# Side-chain changes in a nanobody against a Scleractinia eL8/eL30/eS12/Gadd45 domain protein

The target was the ribosomal protein eL8/eL30/eS12/Gadd45 domain-containing protein from Scleractinia.

Target sequence: MTQETIENETDEFCRENMGDMVHRLKIRWALQEVLNQAQINGHLVCGVHDAANELAVDLDTIGLCVLVENPRADAGIQVHCRLIEAYCWECAIPVIKVNNSCKLSEMTKHHMMLREPLHCVLVKNLSSDVESVSTLLQFARHSPAPLLKIT

Starting nanobody, numbered sequentially along the chain: QVQLQESGGGLEQAGDSLRLSCAASGLNFYLSRMGWFRQAPGKEREFVAYIEWFRGRTYYTNSVKGRFTISRDNAKNTVYLQMNSLKPEDTAVYYCARLRRGSTENLLPAANYWGQGTQVTVSS

The two are predicted to dock like this:
Amino acid sequence: MTQETIENETDEFCRENMGDMVHRLKIRWALQEVLNQAQINGHLVCGVHDAANELAVDLDTIGLCVLVENPRADAGIQVHCRLIEAYCWECAIPVIKVNNSCKLSEMTKHHMMLREPLHCVLVKNLSSDVESVSTLLQFARHSPAPLLKIT
Amino acid sequence: QVQLQESGGGLEQAGDSLRLSCAASGLNFYLSRMGWFRQAPGKEREFVAYIEWFRGRTYYTNSVKGRFTISRDNAKNTVYLQMNSLKPEDTAVYYCARLRRGSTENLLPAANYWGQGTQVTVSS
């Protein structure tokens, strides 16, 4: 392995990491924008129990499900989230997972309601004509429920 | 207002192929399934195939599996049904439909918007 070969492998690694970071920031900004508009318009359904109810009674209006992937969460919360994810998969509802319940609560302004940490949010009445929505939907197609790291 | 317009029907010989199109407007397609039903003379309307918008997953009735292919063009808001190896029992009026989300059961009640239909006739 020559010095030039080592430098080339390092450059490729750095370019890939930088590009991935920029892409993740774009997705995070799109999520923040979508959640802001939904909160203003009254189109958020927050919490696993309210989400399960809304999926049962108003399925056709639900455009996105955001779940918190937290292996330390209560076992009941984890089971409800897995059931919600499976149902969303069956019904072709886009799912995005995030790694931070507190940040999700901040992004939805849910923490201002003095409630428990947020593990599930449904977003209703989305339009694919909106650029931020289109960005999230493209990200959600990468895998069944891709993880977006937010800090 | 949702509007669905079928085209491409006609008279074919058994073994031939035919492609149906359904142009759709007035619908946010990423929240729906789009599909085809057919109705032979004197029979009830039956499900043929659907495609879901978001992931493009497809589902077919058994009698057309392997012969028919449903697809969509997101840019044109159009759904297609490619019908290969046509049989006389495929003779029917074919309807484009928008289906609410749900299971693969009770598909006829899930259809809440319909096109006017296009005739497909397959002679022996």

All structures and binding effects described here were computed, and would need to be confirmed by experiment.

## Position 101 of CDR3

Bearing the R101Y substitution, the binder was predicted to bind the target much less strongly than the starting design, which remained the incumbent. Arg101, in the binder's CDR3, had formed hydrogen bonds to the backbone of target residues Leu59, Ile62 and Cys91 while lying against Leu59, Cys91 and Ile93. Its own backbone had bonded to the target's Asp60. The tyrosine variant could not be placed reliably. A guanidinium group can donate to several carbonyls at once, an arrangement that a phenol probably could not reproduce.

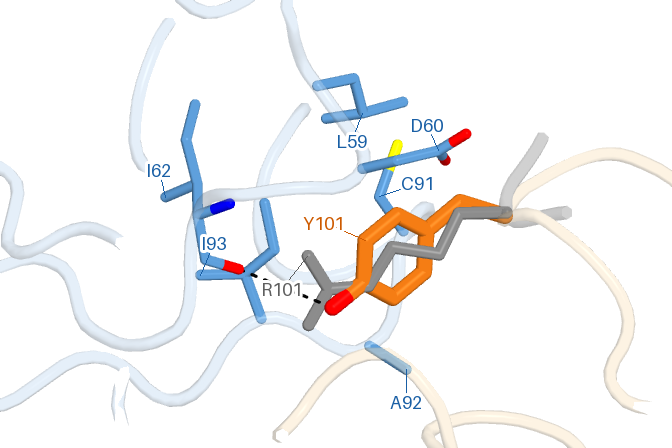
R101Y, with the old side chain in gray, the new one in orange, and target residues including Leu59, Ile62 and Cys91 in blue. The close-ups each come from a single predicted structure, whose polar contacts are dashed; the discussion ignores those that don't recur across predictions.

With R101H, affinity for the target was expected to decrease. His101 kept the backbone hydrogen bond to the target's Asp60, rested against Leu59 and Asp60, and still bonded to the backbone of Cys91. The bonds to Leu59 and Ile62 were gone, suggesting that the shorter imidazole could satisfy only part of the site that arginine spanned.

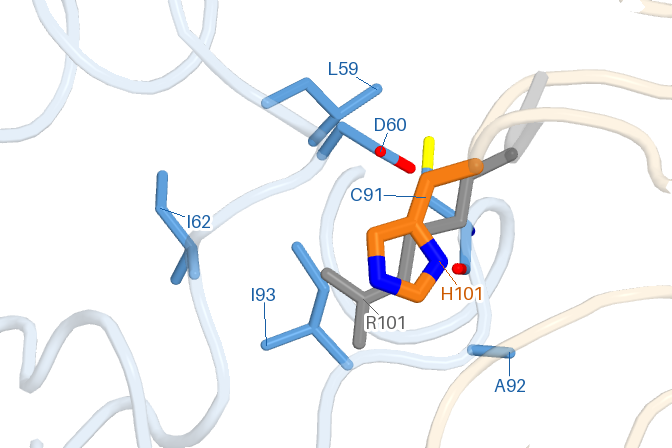
R101H beside target residues Leu59, Asp60, Ile62 and Cys91.

R55T/R101V made predicted binding much weaker. Arg55, in the binder's CDR2, had lain against the target's Trp89 and Pro144 and bonded to the backbone of Ala140, Ser143 and Pro144. With both arginines replaced by short, branched residues, no dependable complex emerged. Valine's side chain cannot form hydrogen bonds, so the loss of Arg101 was a plausible cause, although the two changes were not separated.

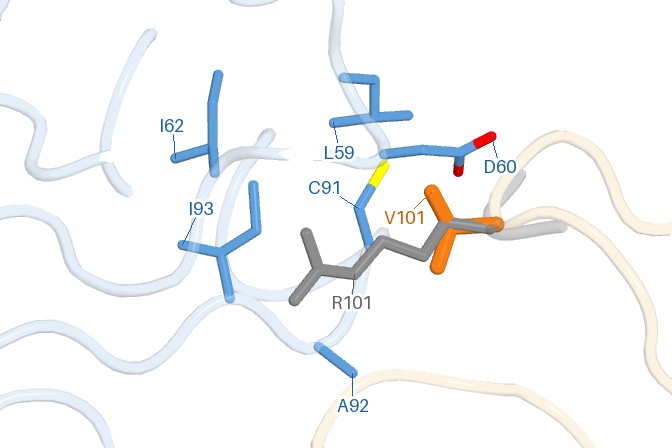
R101V laid onto the earlier design's pose, near target residues Leu59, Ile62, Cys91 and Ile93.

## The CDR1 and CDR2 surfaces and their neighbours

The modelled interface for L31D was about as favorable as that of the incumbent, and the change was not kept. Leu31, in the binder's CDR1, had only grazed the target's Asp60, Ile62 and Gly63, and Asp31 grazed Asp60 alone. The binder's Asn28 also lost its hydrogen bond to the target's Leu126 backbone, and binder Tyr30 lost its contact with target Gly63. This part of the interface appeared to tolerate some loosening.

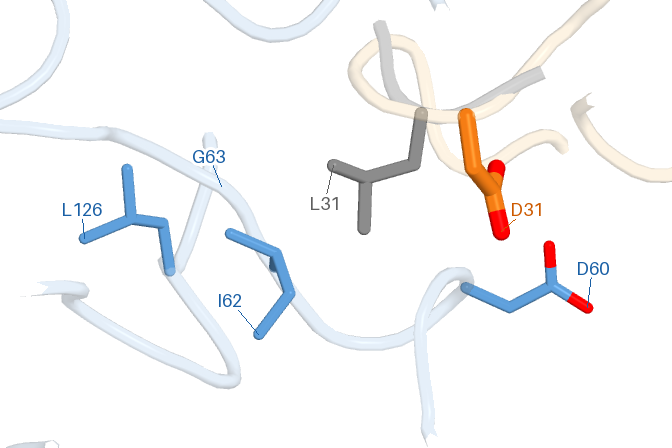
L31D with target residues Asp60, Ile62, Gly63 and Leu126.

Carrying F54W, the binder was predicted to bind much less strongly. Phe54 of CDR2 had sat among the target's Pro94, Leu137, Ala140 and Arg141, with its backbone bonded to Arg141. Trp54 retained most of this, reached the target's Trp89, Ala92 and Ile93, and exchanged packing against Leu137 for a hydrogen bond to that residue's backbone.

The binder's Arg55 meanwhile gave up its bonds to target Ala140, Ser143 and Pro144 for a bond to the Trp89 backbone and contact with Ala92, and binder Arg101 gained a bond to the target's Asp60 backbone. These exchanges did not clearly explain so large a loss. The bulkier indole may have fitted poorly in a space suited to a phenyl ring.

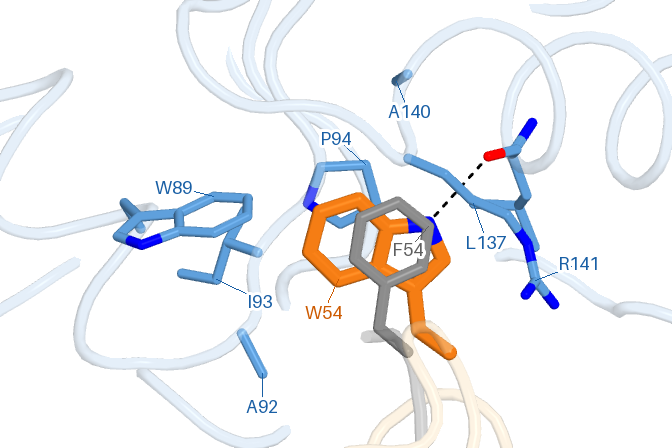
F54W among target residues Trp89, Pro94, Leu137, Ala140 and Arg141.

In the case of N28I/L31Y/F54Y, affinity was expected to fall steeply. No trustworthy bound arrangement was found, so only the former contacts could be examined. The design removed the amide at binder position 28, which had bonded to the target's Leu126, enlarged the lightly engaged residue 31, and added a hydroxyl to the ring at 54. Crowding or an unsatisfied hydroxyl could have contributed, but no single change could be blamed.

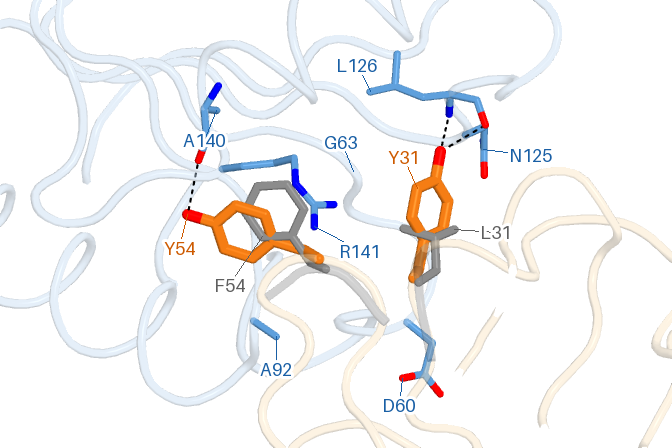
F54Y and L31Y with target residues including Asp60, Gly63, Leu126, Ala140 and Arg141.

Y30V/F54H/R101F made computed binding far weaker. The binder's Tyr30 had contacted the target's Gly63, Leu126, Ser128 and Leu137 and bonded to the Leu126 backbone. This design shortened it, made the ring at 54 more polar, and removed the side-chain donors at 101. With all three loops altered and the bound geometry uncertain, the loss could not be apportioned, though it agreed with the earlier replacements of Arg101.

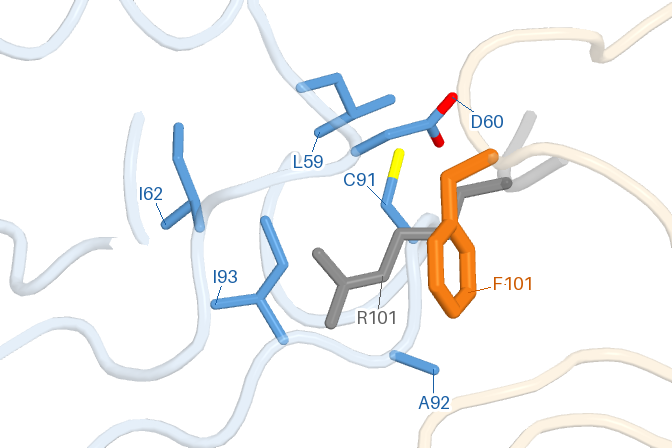
R101F superimposed on the earlier design's pose, with target residues Leu59, Asp60, Ile62 and Cys91.

The predicted interface for L31V/F54N/R98S was far worse than that of the incumbent, and the variant had no reliable position on the target. The binder's Leu31 and Arg98 had made only glancing contacts, the latter from CDR3 to the target's Asp60. Phe54 had been much more closely engaged, so exchanging its nonpolar ring for a small amide was the likeliest explanation, albeit one not tested alone.

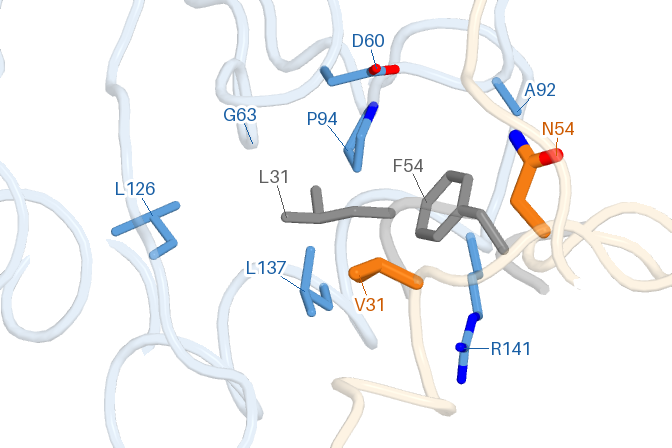
F54N and L31V laid onto the earlier design's pose, near target residues Gly63, Pro94, Leu137 and Arg141.

Bearing Y30V/R55M, the binder was predicted to bind less strongly. Val30 still touched the target's Ser128 and Leu137 but no longer reached Gly63 or Leu126. Met55 lay against the target's Trp89 and Ala92, without arginine's hydrogen bonds to Ala140, Ser143 and Pro144. Both positions had given up interactions, and either might have accounted for the decline.

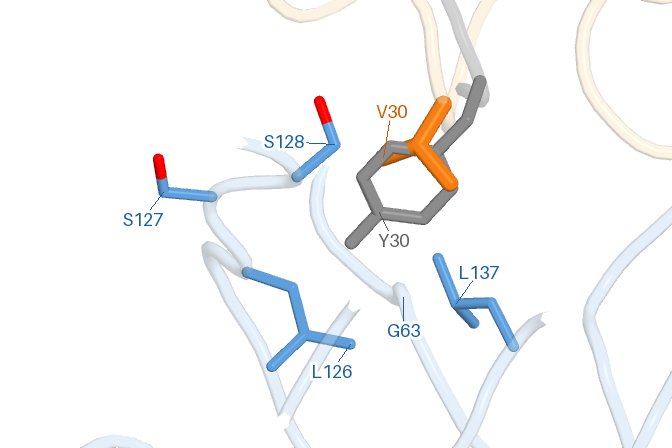
Y30V beside target residues Gly63, Leu126, Ser128 and Leu137.

With R55Y, affinity was expected to increase, and this design became the incumbent. Tyr55 rested against the target's Trp89 and Ala92 and made none of arginine's bonds to the target backbone, which were therefore dispensable. Methionine had reached the same partners, but the accompanying Y30V prevented a direct comparison. A rigid aromatic ring may have complemented the target's indole and methyl groups while costing less to desolvate than a charged side chain.

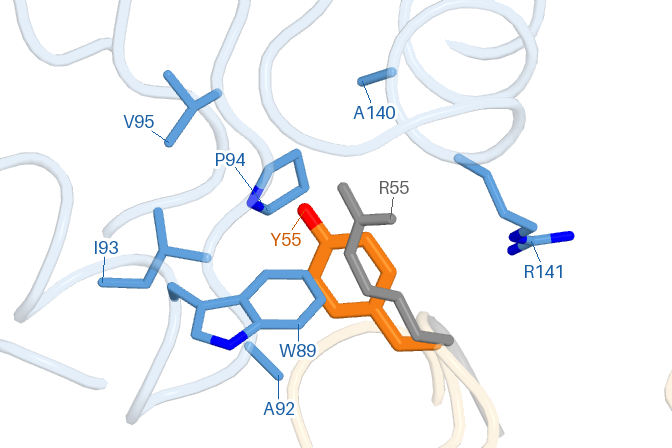
R55Y with target residues including Trp89, Ala92 and Pro94.

Y55K/R100K made predicted binding much weaker than that of the new incumbent. The design removed the ring that lay on the target's Trp89 and Ala92, along with the CDR3 arginine that lay against the target's Asp60, and yielded no credible complex. Lysine is positively charged but has neither an aromatic face nor a flat guanidinium group, so packing could have suffered at either site.

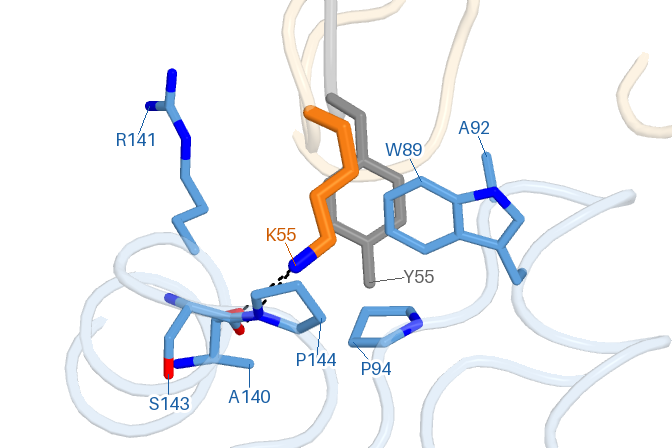
Y55K near target residues Trp89, Ala92, Ala140 and Pro144.

## The interface rim and CDR1

The modelled interface for N28G was roughly equal to that of the incumbent, and asparagine was retained. In the Tyr55 background, the binder's Asn28 only brushed the target's Leu126, and Gly28 made no lasting contact. Removing so lightly engaged a side chain apparently cost little.

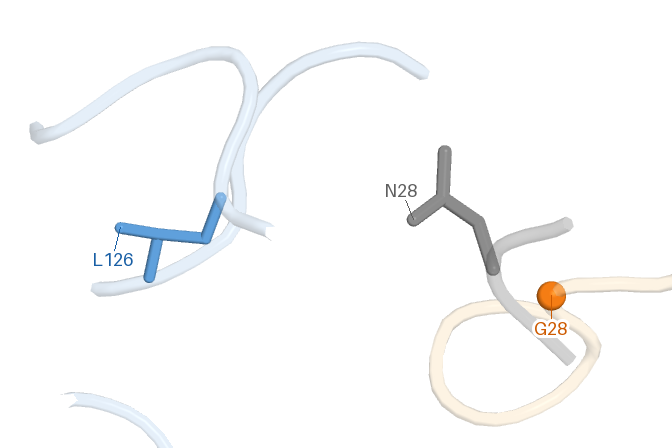
N28G beside target residue Leu126.

Carrying W53I/S103A, the binder was predicted to bind more strongly, and both changes joined R55Y in the incumbent. Trp53 of CDR2 had made marginal contact with the target's Arg141, as had Ser103 of CDR3 with the target's Glu90. Neither replacement touched the target consistently, and the binder's Arg100 lost its packing against target Asp60. The contacts thus did not explain the gain, although an effect on loop conformation was possible.

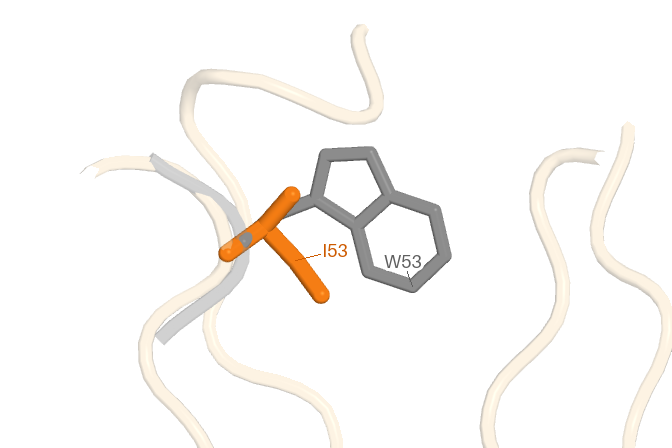
W53I, with no target residue close enough to be drawn.

In the case of P109G, affinity was expected to stay about the same, and the change was not carried forward. Neither proline nor glycine at this CDR3 position made persistent contact with the target. The two differ greatly in backbone freedom, but that seemed to matter little here.

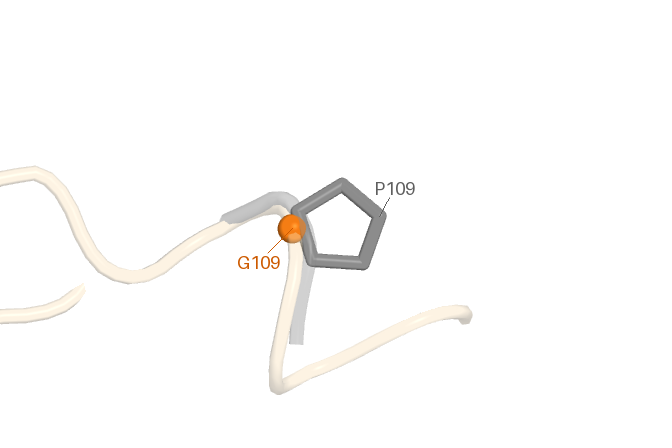
P109G, shown without target residues because none lay close enough.

N28H/Y30S/N112D made predicted binding stronger, and the design replaced the incumbent. In that incumbent's model, the binder's Asn28 had bonded to the target's Leu126 backbone. His28 preserved this bond and added packing against Leu126 and Ser128. The binder's Tyr30 had bonded to the target's Gly63 backbone and contacted Pro94, Ser128 and Leu137, whereas Ser30 merely skimmed Leu137.

The binder's Leu31 now settled against the target's Pro94 and Leu137, and binder Arg100 regained its contact with target Asp60. Position 112 of CDR3 had no stable contact before or after. The small serine may have let leucine take over the nonpolar surface that tyrosine had covered, but none of the three changes was isolated.

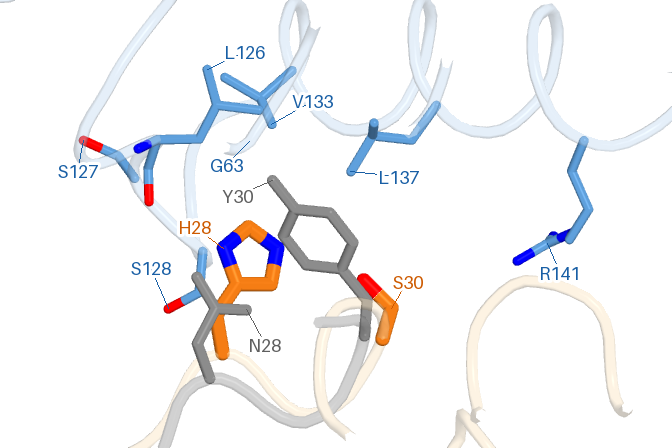
Y30S and N28H with target residues including Gly63, Leu126, Ser128 and Leu137.

## The interface as a whole

The best design combined N28H/Y30S/W53I/R55Y/S103A/N112D. It was predicted to bind far better than the starting nanobody, and its interface was modelled with confidence.

Final sequence: QVQLQESGGGLEQAGDSLRLSCAASGLHFSLSRMGWFRQAPGKEREFVAYIEIFYGRTYYTNSVKGRFTISRDNAKNTVYLQMNSLKPEDTAVYYCARLRRGATENLLPAADYWGQGTQVTVSS

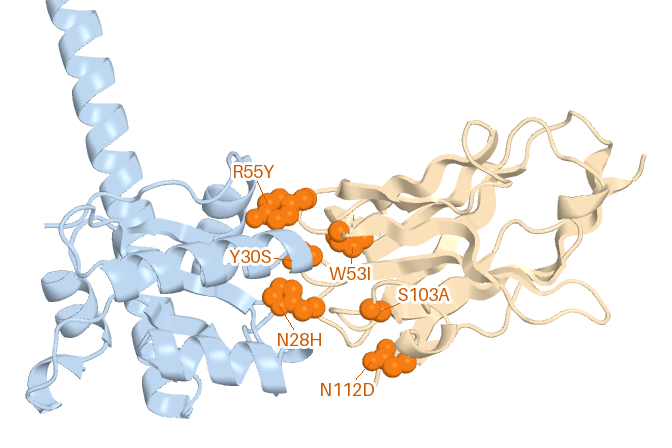
The final complex, with the target in pale blue, the binder in pale orange, and side chains that differ from the start as orange spheres.

The predictions favored a binder that paired a polar anchor with well-fitted nonpolar contacts. At binder position 101 they favored arginine, whose reach and hydrogen-bond donors appeared to suit the target backbone at Leu59, Ile62 and Cys91. Position 54 was best served by phenylalanine against the target's Pro94, Leu137, Ala140 and Arg141, and position 55 by tyrosine against Trp89 and Ala92. The binder's Glu52 and Arg57 also contacted that second patch but were never varied, and its Arg100, beside the target's Asp60, was never changed alone.

In CDR1, the favored combination was histidine at 28, small serine at 30 and leucine at 31, with the leucine covering the target's Gly63, Pro94, Leu126 and Leu137. Binder residues Ile53, Ala103 and Asp112 accompanied predicted gains without any evident role in contact.

The predictions argued against replacing Arg101 or Phe54, since every design that did so fared worse, even when a larger ring touched more of the target. They also disfavored lysines introduced together at binder positions 55 and 100, and valine at 30 paired with methionine at 55.